Side-chain changes in a minibinder designed against human gamma-crystallin S

Gamma-crystallin S is a structural protein of the human eye lens. The site considered here consisted mostly of loops, with some strand and helix, and presented a mixture of charged, aromatic and aliphatic side chains.

Target sequence: SKTGTKITFYEDKNFQGRRYDCDCDCADFHTYLSRCNSIKVEGGTWAVYERPNFAGYMYILPQGEYPEYQRWMGLNDRLSSCRAVHLPSGGQYKIQIFEKGDFSGQMYETTEDCPSIMEQFHMREIHSCKVLEGVWIFYELPNYRGRQYLLDKKEYRKPIDWGAASPAVQSFRRIVE

Starting sequence of the 63-residue helical binder: MDLENLTPEELARYKELAEIVKDMSDEEYVRFYEENKDKLTEKELRSVFGGLPIIYRKVYINK

The two are predicted to dock like this:
Amino acid sequence: SKTGTKITFYEDKNFQGRRYDCDCDCADFHTYLSRCNSIKVEGGTWAVYERPNFAGYMYILPQGEYPEYQRWMGLNDRLSSCRAVHLPSGGQYKIQIFEKGDFSGQMYETTEDCPSIMEQFHMREIHSCKVLEGVWIFYELPNYRGRQYLLDKKEYRKPIDWGAASPAVQSFRRIVE
Amino acid sequence: MDLENLTPEELARYKELAEIVKDMSDEEYVRFYEENKDKLTEKELRSVFGGLPIIYRKVYINK
Repeated sequence: SKTGTKITFYEDKNFQGRRYDCDCDCADFHTYLSRCNSIKVEGGTWAVYERPNFAGYMYILPQGEYPEYQRWMGLNDRLSSCRAVHLPSGGQYKIQIFEKGDFSGQMYETTEDCPSIMEQFHMREIHSCKVLEGVWIFYELPNYRGRQYLLDKKEYRKPIDWGAASPAVQSFRRIVE
Repeated sequence: MDLENLTPEELARYKELAEIVKDMSDEEYVRFYEENKDKLTEKELRSVFGGLPIIYRKVYINK
């Protein structure tokens, strides 16, 4: 709900300067705030993006205060879009991963974080998947390392559908906060 | 969620860094970031440290 989701972007460090408040997805706030050096996440978990339209590098920000961009591990003060991460109301999580595209080949289903798909499923890559419940993050390396991709509740027929250039996913986890 | 175009040299470098970090403990991973963030390019940092904010909190706040 709007009272349960809120993020505020500040032009300057330590929550100073011009501010821009959001309680829903924003495809382009750059014209309102051309730089962002601190953030308060007062409700919900948010994905924030360097470019408009949920494009460019992405950061996942749980509830909390971020007095400078280094606190979200950012490399600069450029942010232009954001969207709320809609955690499942029942706390249920379920994902199916597939060896081949278009939901073909060997399938595995889990409700838990996976630090290594090779160890747990003897899989080398993920070519398609279905997020049945919850919101998940794919990582290119084991142990939640490397480039990350946000997956909402929907079907992903090939890696580009979750934003990846290749099927190289080695770990994945739930967004639980 | 934009994909970055990497040159063959950049891709080889990313694979080298990936081998270094994939088996580190969370504490080693955060330390590697802190020791190397000023020595690596922006592309290298983004390619390897995408998951760092969540791991950083676990190491320094709640483990």

However plausible, the structures and binding effects described here were computed and not measured. A script chose the mutations, and each design was made from and compared with the best so far, called the working design. Mutations always refer to the binder.

The first design carried p.Leu52Ile in helix 4, where leucine rested against target Met73. Predicted binding was essentially unchanged, and the starting design was retained. Isoleucine met the same methionine, suggesting that either aliphatic shape suited it.

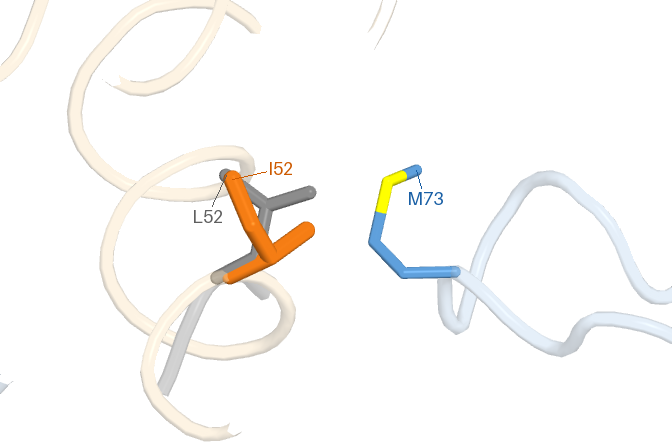
p.Leu52Ile beside target Met73, with the old side chain gray, the new one orange and target residues blue. Only one of the repeated predictions is pictured each time, with dashes for its possible hydrogen bonds; a bond that most other predictions lack is treated as absent in the text.

In p.Tyr29Glu + p.Leu45Phe + p.Leu52Glu, the original residues, in helices 2, 3 and 4, touched target Arg145, Leu75 and Met73, respectively. Predicted binding became much weaker, and the binder could not be placed reliably. A charge beside the nonpolar methionine may have been costly, but no single mutation could be blamed.

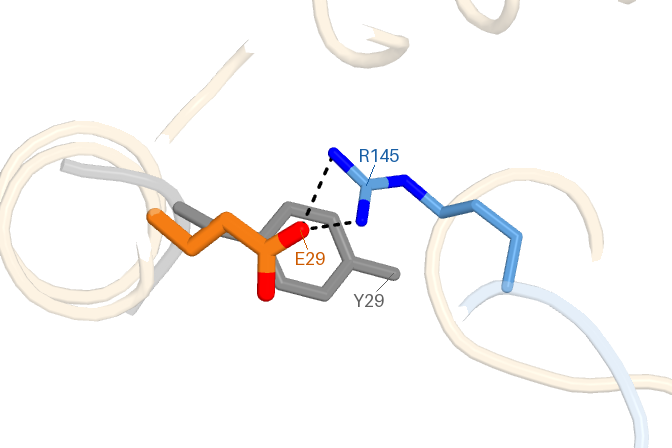
p.Tyr29Glu and target Arg145, with the old binder superimposed on the new pose.

Next came p.Leu3Ser + p.Gly50Leu + p.Ile55Trp. In the binder's loops, Leu3 lay against target Ile160, Gly163 and Ala164, and the Gly50 backbone hydrogen-bonded to target Gly146 and Gln148; Ile55 in helix 4 grazed target residues 143 to 145. Predicted binding stayed similar, and the set was dropped. In a different pose, Ser3 bonded to target Glu50, while Leu50 touched target Gln148 and bonded through its backbone to target Tyr139 and Arg173. One set of contacts may simply have replaced another.

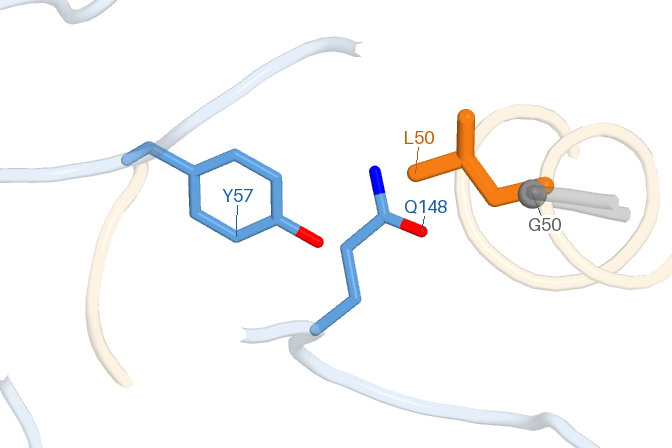
p.Gly50Leu with target Tyr57 and Gln148, the old binder overlaid on the new pose.

The loop mutation p.Ser25Glu replaced a residue in marginal contact with target Arg145. It made no appreciable difference to predicted binding. Although the pose shifted, glutamate also only brushed the arginine and formed no salt bridge.

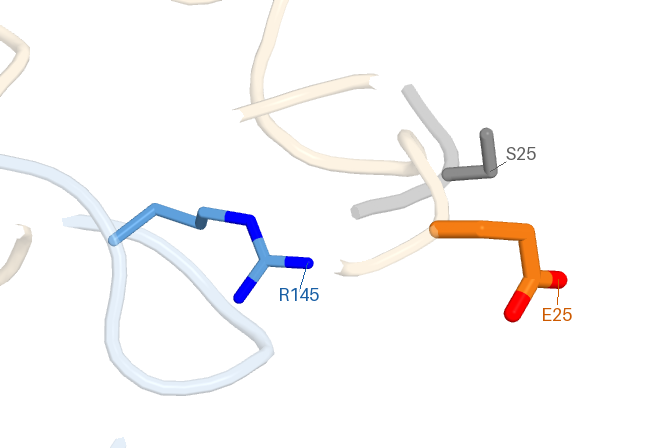
p.Ser25Glu near target Arg145.

With p.Glu4Asp, an N-terminal loop residue lying against target Arg147 was shortened. Predicted binding held level. Aspartate had no consistent partner, but binder Asp2 now met that arginine, perhaps compensating.

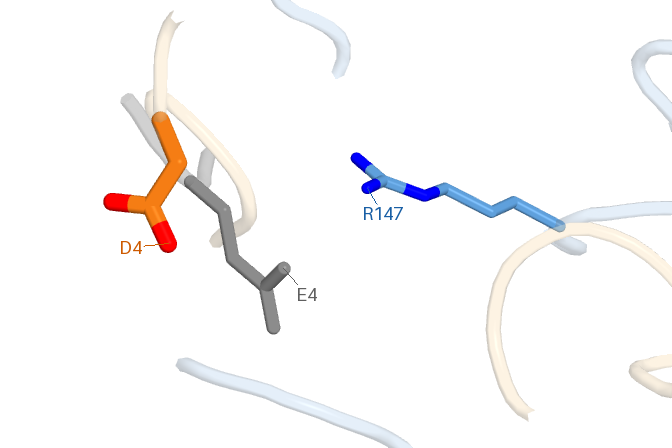
p.Glu4Asp and target Arg147.

In helix 4, p.Ile54Tyr altered a residue that only just reached target Ile137, Tyr139 and Arg173. Predicted binding was much stronger, and this became the working design. Tyrosine settled against target Tyr144 and Arg173. Its longer, flat side chain probably spanned a gap, offering a surface suited to both an aromatic ring and arginine's planar charged group.

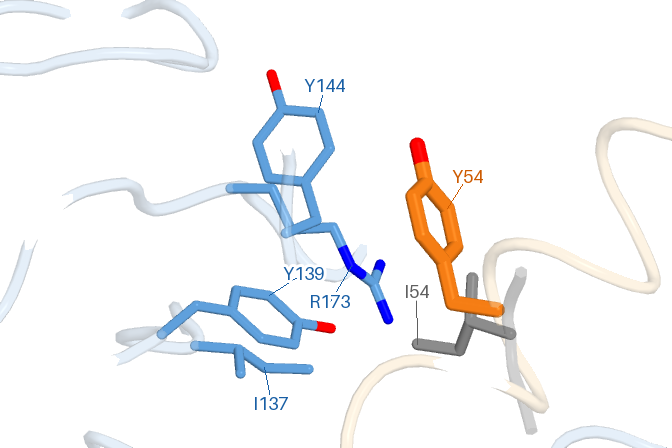
p.Ile54Tyr among target Ile137, Tyr139, Tyr144 and Arg173.

The mutation p.Val48Ile enlarged a helix 3 residue whose backbone bonded to that of target Gly146. Predicted binding weakened. That bond survived, but those from binder Gly50 to target Gly146 and binder Tyr14 to target Glu140 were lost. Added bulk on a beta-branched side chain may have disturbed the close fit of the backbones.

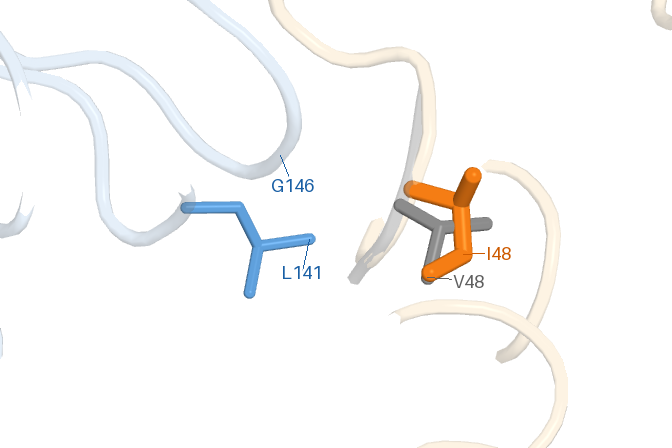
p.Val48Ile with target Leu141 and Gly146.

The design p.Ser25Glu + p.Phe49Met + p.Leu52Trp changed the serine near target Arg145 and two residues contacting target Met73. Weaker predicted binding followed. The pose shifted, Met49 in the loop after helix 3 scarcely reached the target, and Trp52 lay against target Arg173 instead. Poorer packing around the target methionine was a plausible cause, although the mutations were not separated.

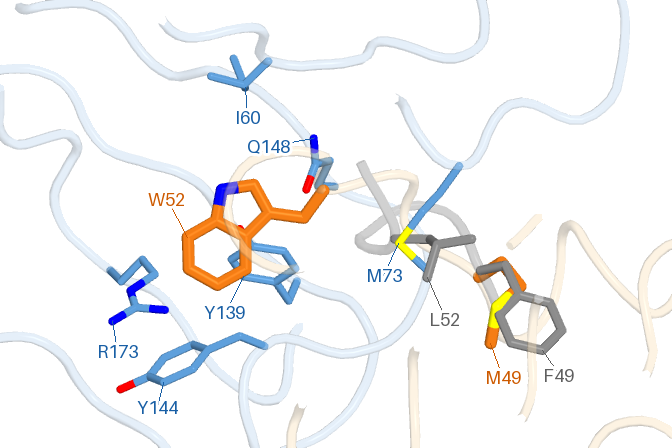
p.Leu52Trp and p.Phe49Met with target Met73, Arg173 and nearby residues, the old binder overlaid on the new pose.

Three acidic residues were introduced by p.Lys22Glu + p.Tyr29Glu + p.Tyr54Asp. Lys22 in helix 1 had contacted target Pro142 and Asn143, Tyr29 target Arg145, and Tyr54 target Tyr144 and Arg173. Binding was predicted to be far weaker, with no dependable pose. Carboxylates apparently could not replace this packing despite the nearby arginines, though each mutation's share was unknown.

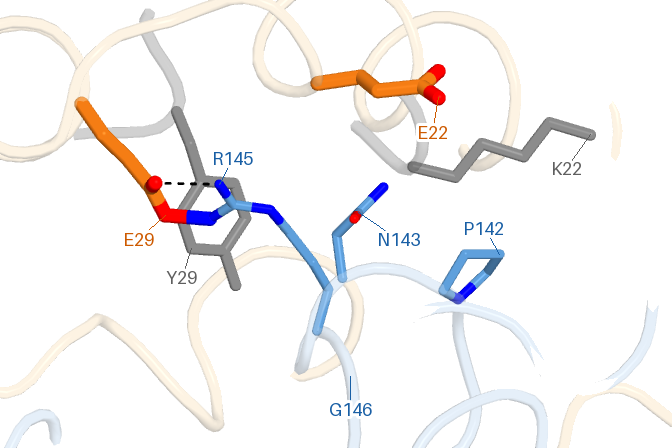
p.Tyr29Glu and p.Lys22Glu with target Pro142, Asn143, Arg145 and Gly146.

On its own, p.Phe49Ile removed the loop's aromatic ring from target Met73. The result was weaker predicted binding. Isoleucine touched target Leu75 instead and bonded through its backbone to target Tyr57, while binder Tyr33 also lost contact with the methionine. The broad ring probably covered this patch better.

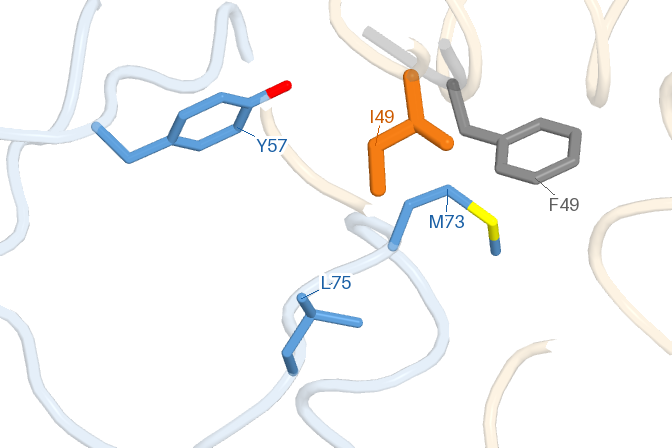
p.Phe49Ile with target Tyr57, Met73 and Leu75.

In p.Tyr54Pro, proline replaced the ring lying against target Tyr144 and Arg173. Predicted binding weakened sharply. The pose shifted, and proline merely skimmed the arginine. Loss of aromatic packing was the likely reason, possibly compounded by proline straining helix 4.

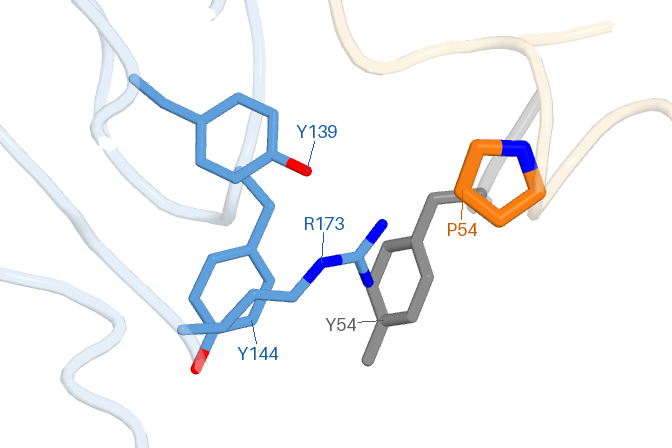
p.Tyr54Pro with target Tyr139, Tyr144 and Arg173.

The design p.Val48Leu changed the valine whose backbone paired with target Gly146. Predicted binding was about the same, and valine stayed. Leucine preserved this bond and, unlike isoleucine, the neighbouring one from binder Gly50, perhaps because it branches farther from the backbone. Binder Tyr14 again lost its bond to target Glu140, so that loss alone seemed not to explain the isoleucine result.

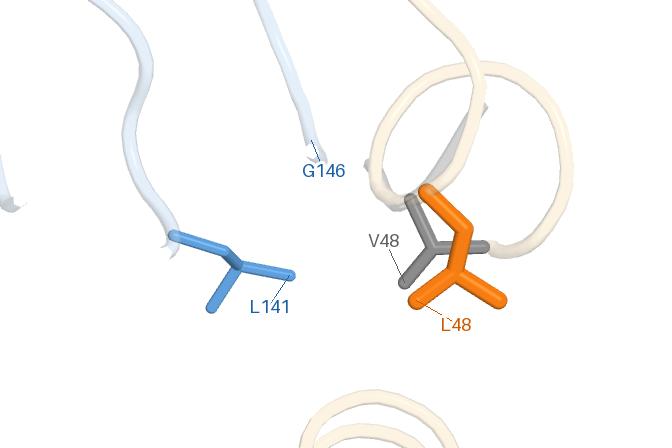
p.Val48Leu with target Leu141 and Gly146.

Also in helix 3, p.Ser47Trp replaced a small residue then in light contact with target Gly146 and Arg147. The design was predicted to bind more weakly. Tryptophan came no closer, and in the shifted pose binder Glu42 and Leu45 parted from target Leu75, suggesting that its bulk displaced the helix.

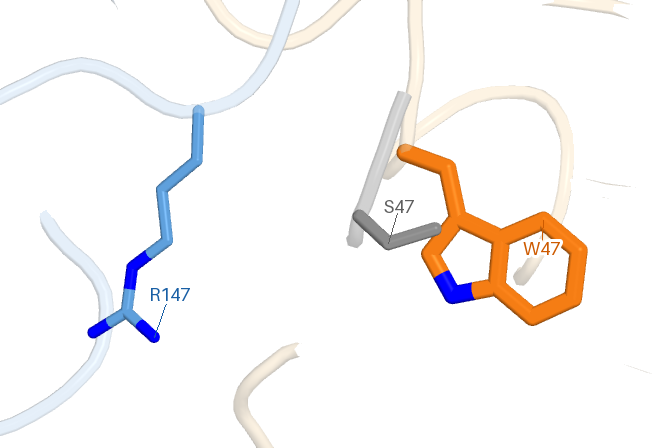
p.Ser47Trp near target Arg147.

The combination p.Leu3Ile + p.Leu6Phe + p.Tyr33Phe changed two loop leucines that lacked stable target contacts in the working design, and a helix 2 tyrosine touching target Met73. Predicted binding strengthened, and all three were carried forward. Ile3 met target Ile160, Gly163 and Ala164, with a backbone bond to the glycine; Phe6 lay against target Arg147; and Phe33 reached target Met73 and Leu75. Broader nonpolar packing probably helped, but credit could not be assigned individually.

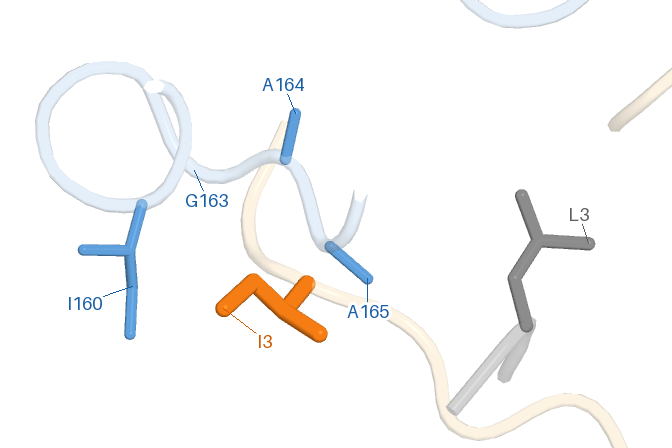
p.Leu3Ile with target Ile160, Gly163, Ala164 and Ala165, the old binder overlaid on the new pose.

With p.Leu52Asn, a polar amide replaced the leucine on target Met73. Predicted binding was weaker. In a shifted pose, asparagine hydrogen-bonded to target Tyr139 and the backbone of target Tyr144, while binder Ile3 lost packing. The new bonds apparently did not repay the lost nonpolar contact.

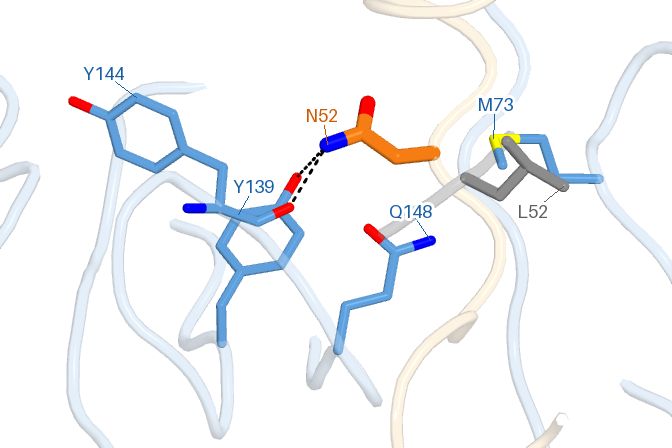
p.Leu52Asn with target Met73, Tyr139, Tyr144 and Gln148, the old binder overlaid on the new pose.

The mutation p.Ile55Asp put a charge on a helix 4 position then resting against target Arg145. Little changed in predicted binding, and isoleucine was kept. Aspartate formed a salt bridge with target Arg173, but the pose moved and binder Ile3 lost contacts, so gains and losses may have cancelled.

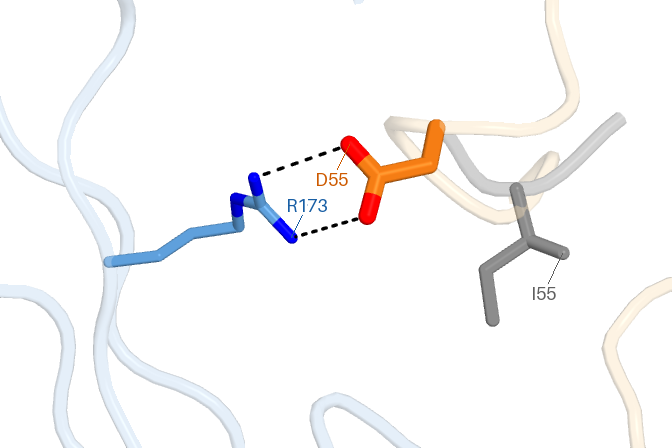
p.Ile55Asp and target Arg173, the old binder overlaid on the new pose.

Farther along helix 4, p.Lys58Phe replaced a lysine that grazed target Tyr144. Much weaker binding was predicted. Phenylalanine found no lasting partner, and binder Phe33 left target Leu75, among other distant changes. The contacts did not explain so large an effect.

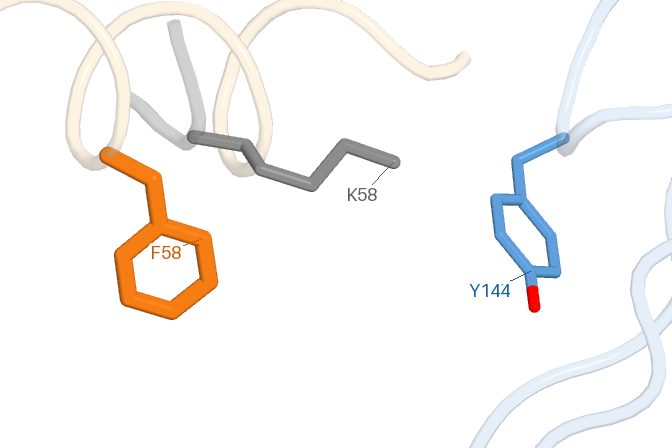
p.Lys58Phe and target Tyr144.

The design p.Pro53Leu replaced a helix 4 proline in contact with target Met73. Predicted binding grew stronger, and the mutation was kept. Leucine held that contact and also reached target Trp72, probably extending the hydrophobic patch with its longer side chain.

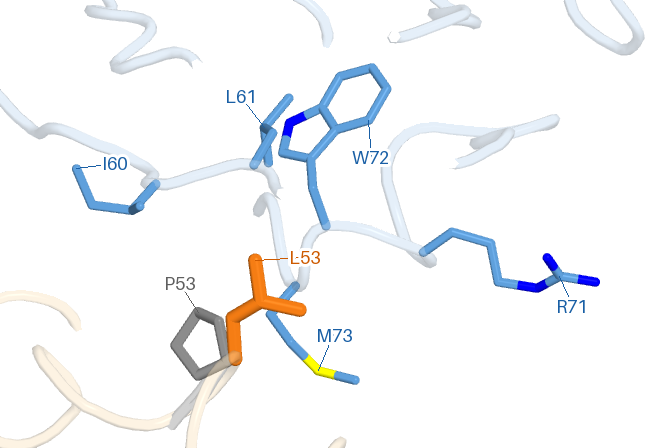
p.Pro53Leu with target Ile60, Leu61, Arg71, Trp72 and Met73.

The best design overall thus carried p.Leu3Ile + p.Leu6Phe + p.Tyr33Phe + p.Pro53Leu + p.Ile54Tyr, and its predicted binding was much stronger than that of the starting design.

Final sequence: MDIENFTPEELARYKELAEIVKDMSDEEYVRFFEENKDKLTEKELRSVFGGLLYIYRKVYINK

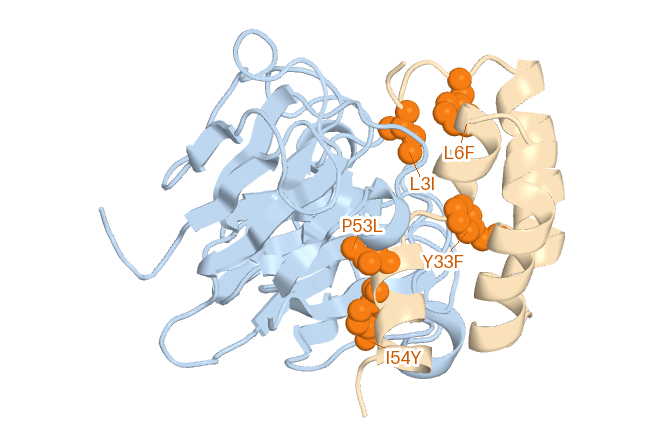
The final complex, with the target pale blue, the binder pale orange and side chains differing from the start as orange spheres.

Overall, the predictions favored an aromatic residue, tyrosine, at binder position 54, against target Tyr144 and Arg173. Around target Trp72, Met73 and Leu75 they favored hydrophobic binder residues: leucine at 53, leucine or isoleucine at 52, and phenylalanine at 49, although the last was not among the final contacts. Binder Ile3, Phe6 and Phe33 were supported only as a group. The modelled interface also relied on backbone bonds from binder positions 47, 48 and 50 to target residues 146 to 148, with serine preferred to tryptophan at 47 and valine or leucine to isoleucine at 48. Salt bridges from binder Asp26, Glu42 and Arg46 to target Arg145, Arg78 and Glu50, respectively, were present but never tested by mutation. The predictions disfavored asparagine at binder position 52, proline at 54, phenylalanine in place of Lys58, and combinations that exchanged packing residues for acidic ones.